Nanobody substitutions against bacterial RuvC

The target is RuvC, the bacterial endonuclease that resolves Holliday junctions. The binder is a nanobody (VHH) of 119 residues.

Target sequence: MKIIGIDPGFGRMGYAIVEKTGQKEKLIEADCIQTKTGQKHEARLLQLGQSLETIIKKHKPQALAVEKLYFAKNQKTALAVAEARGVVLYLAGFYQLEVLEFSPLEIKMGLTGYGRADKNQIKKMLRLILKNNDLPKLDDATDAIAIALIGLSRAYPHLS

Starting nanobody: QVQLQESGGGLVQSGGSLRLSCAASRNISRFNVMGWYRQAPGNQRELVASILLIGLTVYVDSVKGRFTISRDIAENTVYLQMNSLNPEDTAVYYCKGVEAIGDYAYSYWGKGTQVTVSS

The site is largely helical. It spans target Leu105 to Thr112, Met125 to Ile129 and Leu149 to Arg154, bordered by loop residues such as Tyr70, Ser103 and the tail from Pro157 onward. Numbering is sequential along each chain and follows no antibody scheme. All structures and outcomes here are computed predictions, not measurements. Each variant is built on the working design, the best so far, and compared with it.

1. Val98Ile lengthens a CDR3 side chain that rests on target Met109. The substitution does essentially nothing to predicted binding and is not kept. Ile98 has no steady contact with the target, which suggests that this position's packing contributes little.

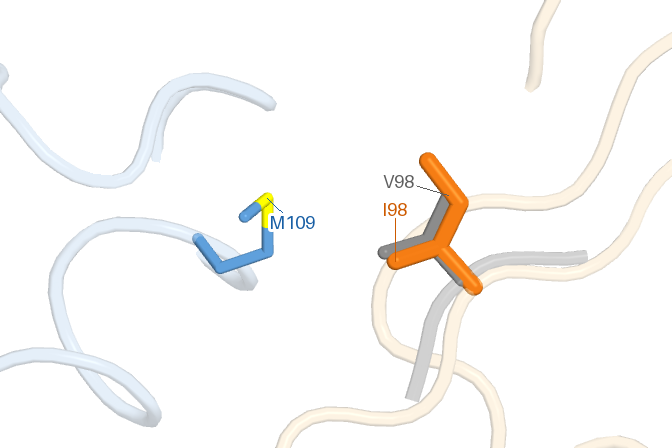
Val98Ile beside target Met109, with the old side chain in gray, the new one in orange and the target in blue. Each close-up shows one of several predicted models, with close polar atoms joined by dashes; the description keeps to bonds found in a majority of the models.

2. Asn32Tyr replaces a CDR1 residue that hydrogen-bonds to the backbone of target Glu106 and touches Met109. Against the working design, it likely wins on predicted binding and is carried forward. Tyr32 lies against target Glu106, Met109, Gly110 and Arg154, and hydrogen-bonds to Glu106 and Arg154. The ring probably covers helix surface that asparagine cannot, while its hydroxyl suits the charged neighbors. This appears to outweigh some packing lost by binder Leu53 and Ala100.

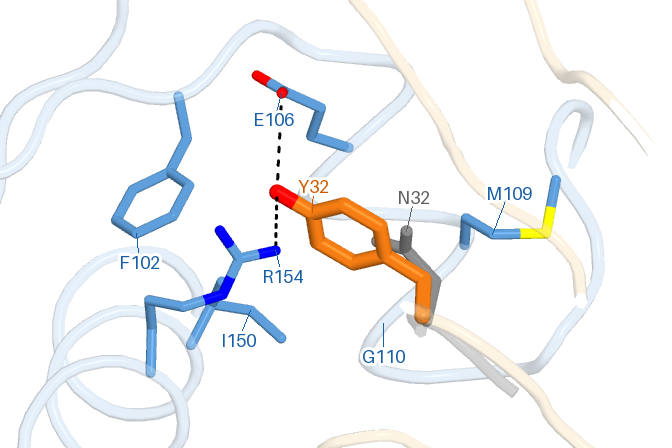
Asn32Tyr with target Glu106, Met109, Gly110 and Arg154.

3. Leu56Met changes a CDR2 residue lying on target Leu128 and Ile129. Predicted affinity is maintained, and the working design stays. Met56 also reaches target Met125, while binder Asp103 loses its hold on target Tyr70. Either flexible methionine or branched leucine seems acceptable on this nonpolar patch.

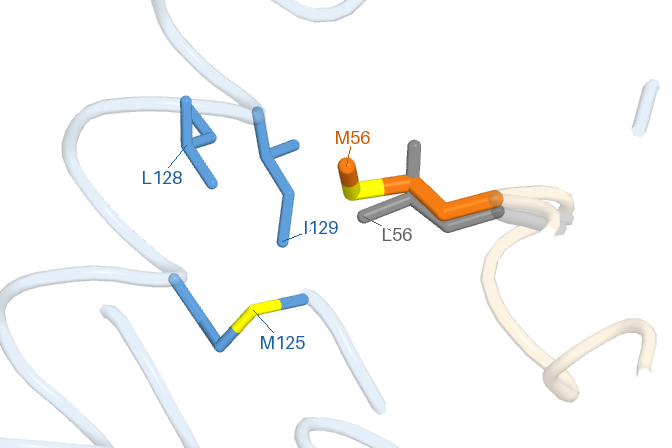
Leu56Met with target Met125, Leu128 and Ile129.

4. Ser29Ala/Leu52Phe alters a CDR1 residue touching target Pro157 and a CDR2 residue touching target Thr112. Predicted binding drops sharply, and the pair is discarded. Ala29 still meets Pro157. Phe52 spreads onto target Gly113 and Met125, while binder Leu56 loses target Leu128. The ring may crowd its neighbors, but the missing serine hydroxyl could also be responsible.

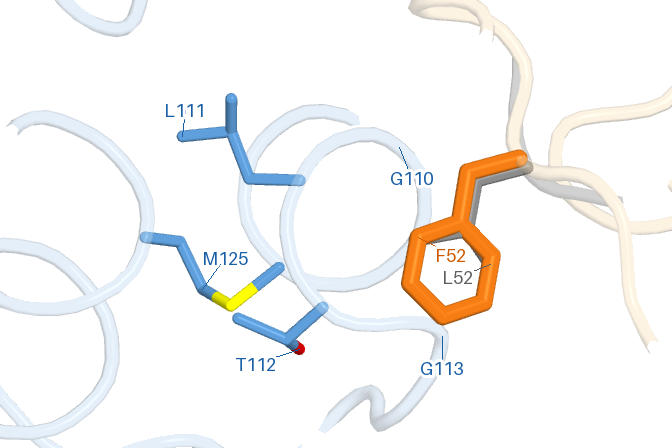
Leu52Phe with target Thr112, Gly113 and Met125.

5. Met34Thr/Ile54Val combines a CDR1 position without steady target contact and a CDR2 position packed against target Leu111 and Ile129. The pair likely wins on predicted binding, and both substitutions join the working design. Val54 keeps that packing and adds a backbone hydrogen bond to target His158, whose own backbone now bonds to framework Arg71 of the binder. The smaller side chain may let the loop settle nearer the target's tail. Thr34 makes no steady contact either, but an indirect contribution cannot be excluded.

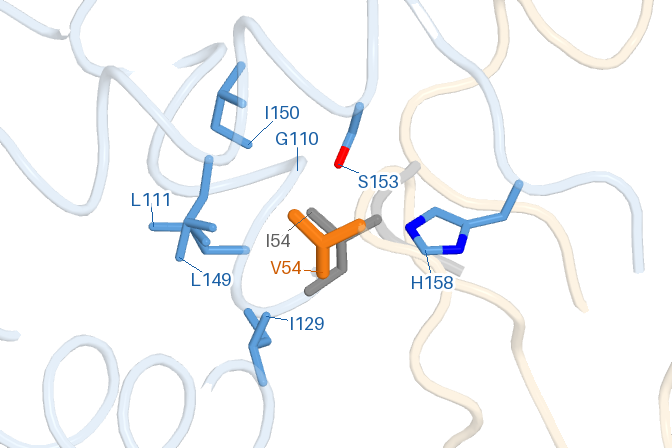
Ile54Val with target Leu111, Ile129 and His158.

6. Ser29Leu/Ala105Glu changes the serine beside target Pro157 and a CDR3 alanine that only grazes target Leu105 and Met109. Predicted affinity decreases, so neither is kept. Leu29 retains Pro157 and gains a backbone hydrogen bond to target Arg154, but binder Arg30 loses its own. Glu105 lies against Met109, a poor partner for a charge. Either substitution could account for the decline.

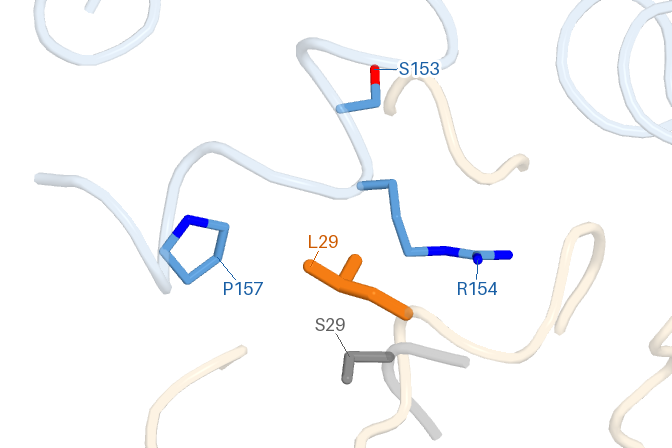
Ser29Leu with target Ser153, Arg154 and Pro157.

7. Ser29Leu/Tyr104Glu pairs the same change near target Pro157 with replacement of a CDR3 tyrosine that brushes target Leu105. The effect is to reduce predicted binding, and the working design stands. Glu104 remains peripheral. The backbone bond to target Arg154 again passes from binder Arg30 to Leu29, and binder Val54 loses its bond to target His158. The recurring shift hints that leucine disturbs CDR1.

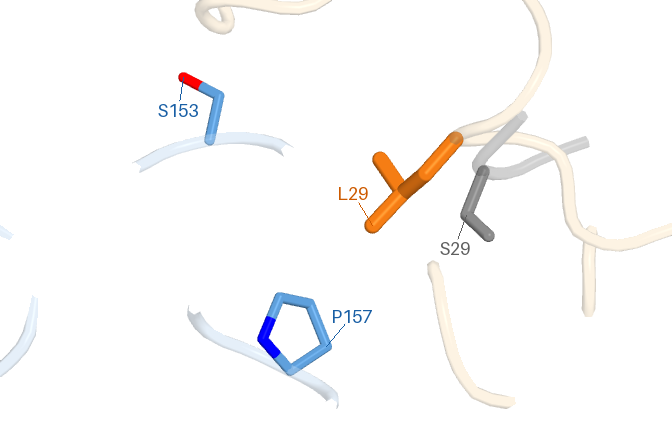
Ser29Leu with target Ser153 and Pro157.

8. Ser29Leu/Ser107Asp again replaces the serine on target Pro157, along with a CDR3 serine that has no steady target contact. It likely loses on predicted binding and is set aside. Asp107 stays off the target, the same exchange occurs at target Arg154, and binder Val54 and Arg71 both release target His158. Ser29Leu is never tested alone, but as the common element of three weaker variants it is the probable liability.

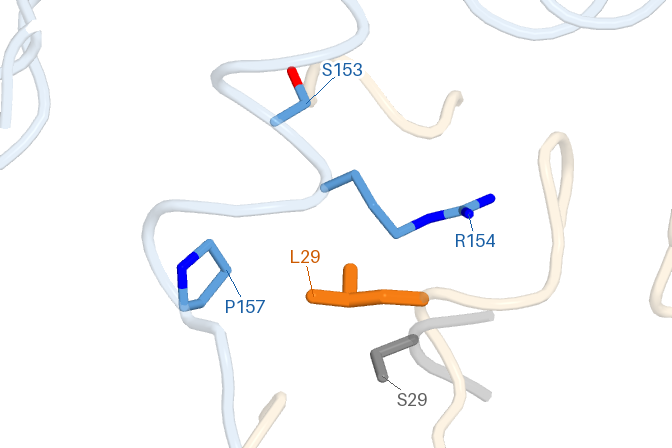
Ser29Leu with target Ser153, Arg154 and Pro157.

9. Leu56Tyr/Val98Thr/Ile101His/Tyr104Glu changes the CDR2 leucine now resting on target Ile129, plus three CDR3 residues. Val98 packs against target Met109, while Ile101 and Tyr104 skim target Glu106 and Leu105, respectively. Predicted affinity increases, and all four are carried forward. Tyr56 moves onto target Met125 and Leu128, and the new CDR3 residues make only glancing contact. Binder Tyr32 now hydrogen-bonds to target Arg154 instead of Glu106. A broad ring on the nonpolar patch is a plausible source of the gain, though no substitution is isolated. The presence of Glu104 here adds to the suspicion that Leu29 was at fault in variant 7.

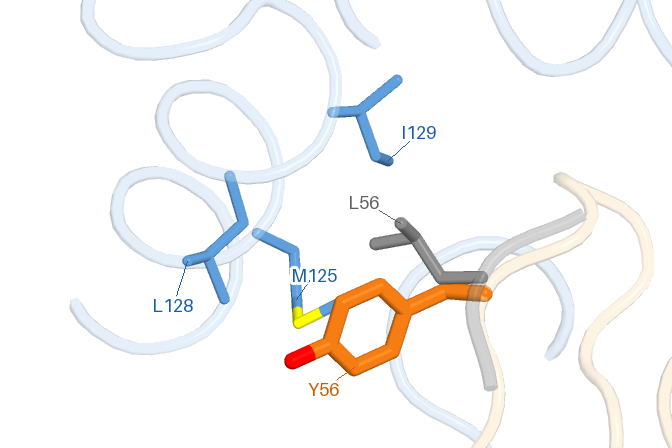
Leu56Tyr with target Met125, Leu128 and Ile129.

10. Tyr32Ile/Val54Ile replaces the tyrosine spanning target Glu106, Met109, Gly110 and Arg154, and the valine against target Leu111, Ile129 and His158. Predicted binding falls steeply, and both are dropped. Ile54 keeps the valine's contacts, whereas Ile32 loses Arg154 entirely. Binder Ser29, Val33 and Leu53 also shed packing. Losing the tyrosine's reach and hydroxyl is the likelier cause, consistent with variant 2.

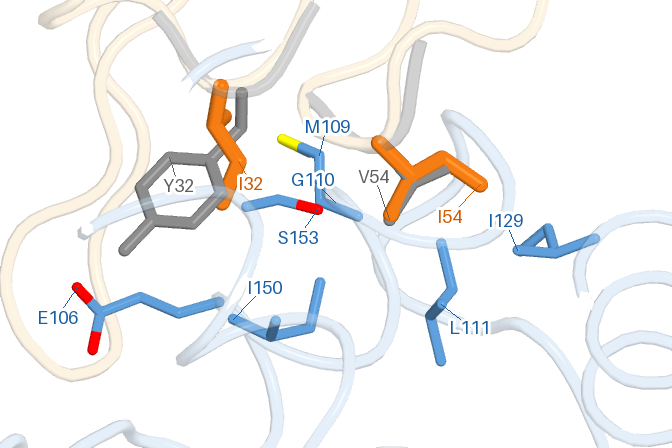
Tyr32Ile/Val54Ile with target Glu106, Met109, Gly110, Leu111 and Ile129.

11. Ala100Arg puts a long, charged side chain where a CDR3 alanine touches target Glu106. Against the working design, it likely loses by a wide margin in predicted binding and is not adopted. Arg100 packs along target Leu105, Glu106 and Met109 but forms no salt bridge, and binder Val54 loses its bond to target His158. The added bulk probably shifts the nanobody without any compensating charge pair.

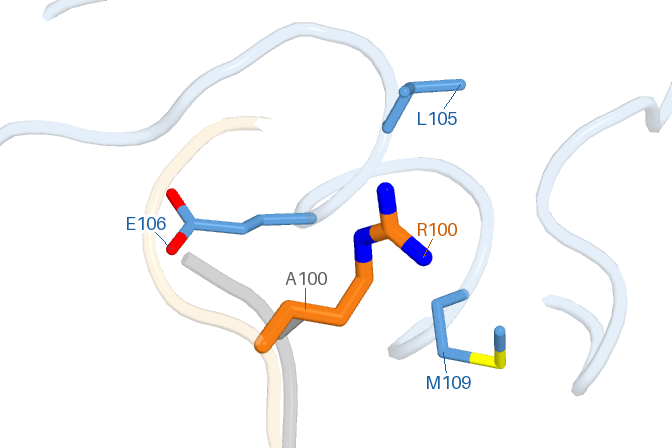
Ala100Arg with target Leu105, Glu106 and Met109.

12. Gly55Leu adds a side chain to a CDR2 position in slight contact with target His158. Predicted affinity decreases, and glycine stays. Leu55 reaches target Ser160, but neighboring binder Val54 loses its backbone bond to His158. Glycine may permit a loop shape that leucine disfavors.

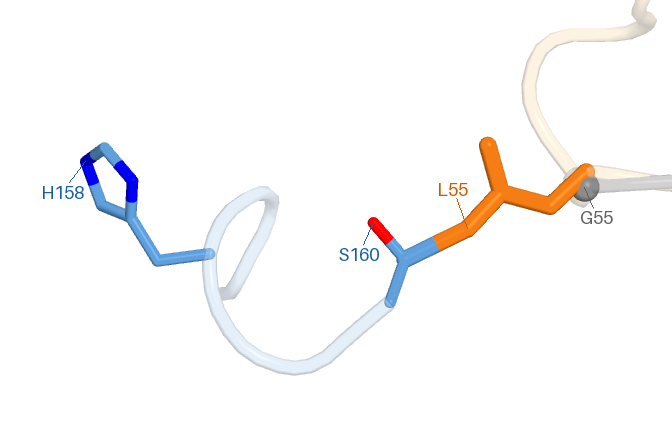
Gly55Leu with target His158 and Ser160.

13. Gly102His replaces a CDR3 glycine whose backbone hydrogen-bonds to target Ser103. It reduces predicted binding and is not kept. The backbone bond survives, and binder Tyr32 regains its bond to target Glu106, so the contacts do not explain the loss.

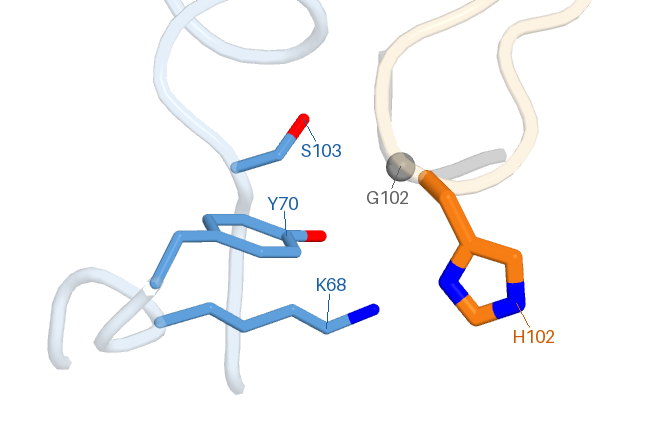
Gly102His with target Lys68, Tyr70 and Ser103.

14. Val54Ser/Glu104Trp changes the CDR2 valine against target Leu111, Ile129 and His158, and the CDR3 glutamate at the edge of target Leu105. The pair likely loses on predicted binding, leaving the working design unchanged. Ser54 keeps only Ile129, while Trp104 remains peripheral. A small polar residue probably suits this hydrophobic spot poorly, although the tryptophan may share the cost.

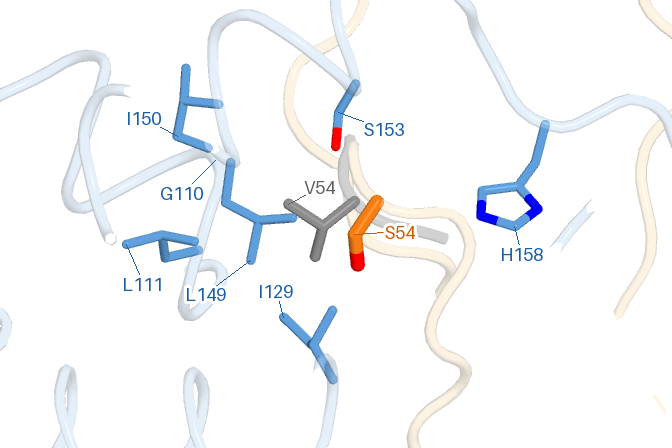
Val54Ser with target Leu111, Ile129 and His158.

15. Leu53Tyr/Val54Ala/Thr98Val/Gly102Asp alters both CDR2 and CDR3. Leu53 sits on target Gly110, Ile150 and Ser153, and Val54 on target Leu111, Ile129 and His158. Thr98 grazes target Met109, and Gly102 bonds to target Ser103. Predicted affinity decreases greatly, and none is kept. Tyr53 hydrogen-bonds to target Arg154, and both it and Ala54 bond to the Gly110 backbone. Asp102 gains a salt bridge with target Lys68 and a hydrogen bond to Tyr70, while Val98 packs on Met109. However, Ala54 gives up all the valine's contacts, and binder Ser29 and Tyr32 lose contacts with Arg154. The new polar bonds apparently cannot repay these losses, though the cause cannot be assigned to one substitution.

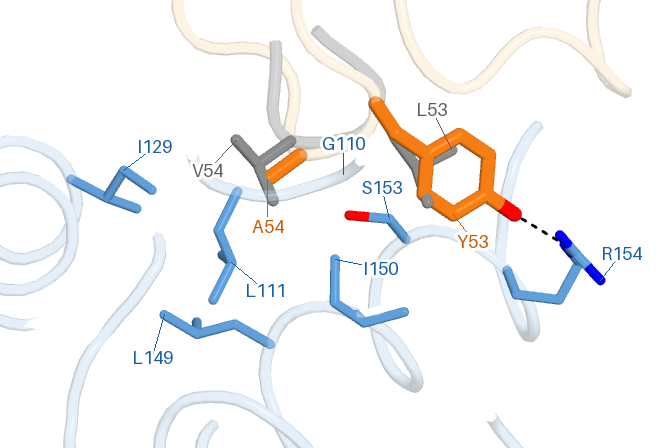
Leu53Tyr/Val54Ala with target Gly110, Leu111, Ile129, Ile150, Ser153 and Arg154.

The best design overall is variant 9, carrying Asn32Tyr/Met34Thr/Ile54Val/Leu56Tyr/Val98Thr/Ile101His/Tyr104Glu. Its predicted binding is far better than that of the starting nanobody, and its interface is modelled with confidence.

Final nanobody: QVQLQESGGGLVQSGGSLRLSCAASRNISRFYVTGWYRQAPGNQRELVASILLVGYTVYVDSVKGRFTISRDIAENTVYLQMNSLNPEDTAVYYCKGTEAHGDEAYSYWGKGTQVTVSS

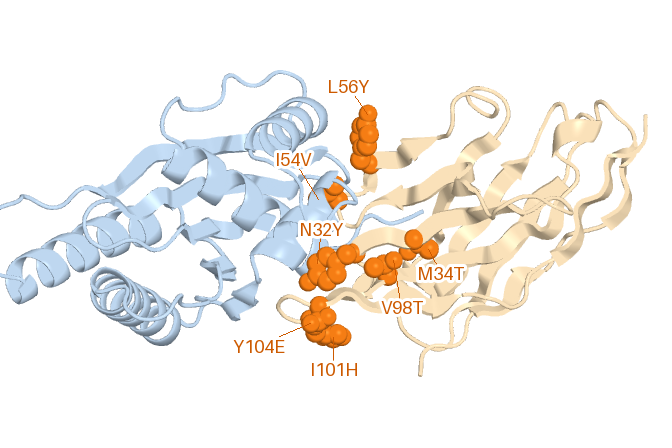
The final complex, with the target in pale blue, the nanobody in pale orange and side chains that differ from the start as orange spheres.

The predictions favor an interface carried mainly by CDR1 and CDR2. The clearest preference is tyrosine at binder position 32, packing on target Glu106, Met109 and Gly110 and hydrogen-bonding to Arg154. In CDR2, the favored arrangement has leucines at 52 and 53 against target Thr112 and Ile150, and a compact hydrophobic valine at 54 against target Leu111 and Ile129. A larger residue such as tyrosine fits at 56, on target Met125 and Leu128. Much of this CDR2 evidence comes from combined substitutions.

The predictions also favor keeping binder Ser29, Gly55, Ala100 and Gly102 small, and preserving the binder's backbone hydrogen bonds to target Arg154, His158 and Ser103. Peripheral CDR3 positions 98, 101 and 104 appear to accept polar residues. Best avoided are added bulk at those small residues and, less certainly, rings at 52 or 53 and anything smaller than valine at 54. Extra contacts alone are a poor guide, since several variants gain them while predicted binding falls.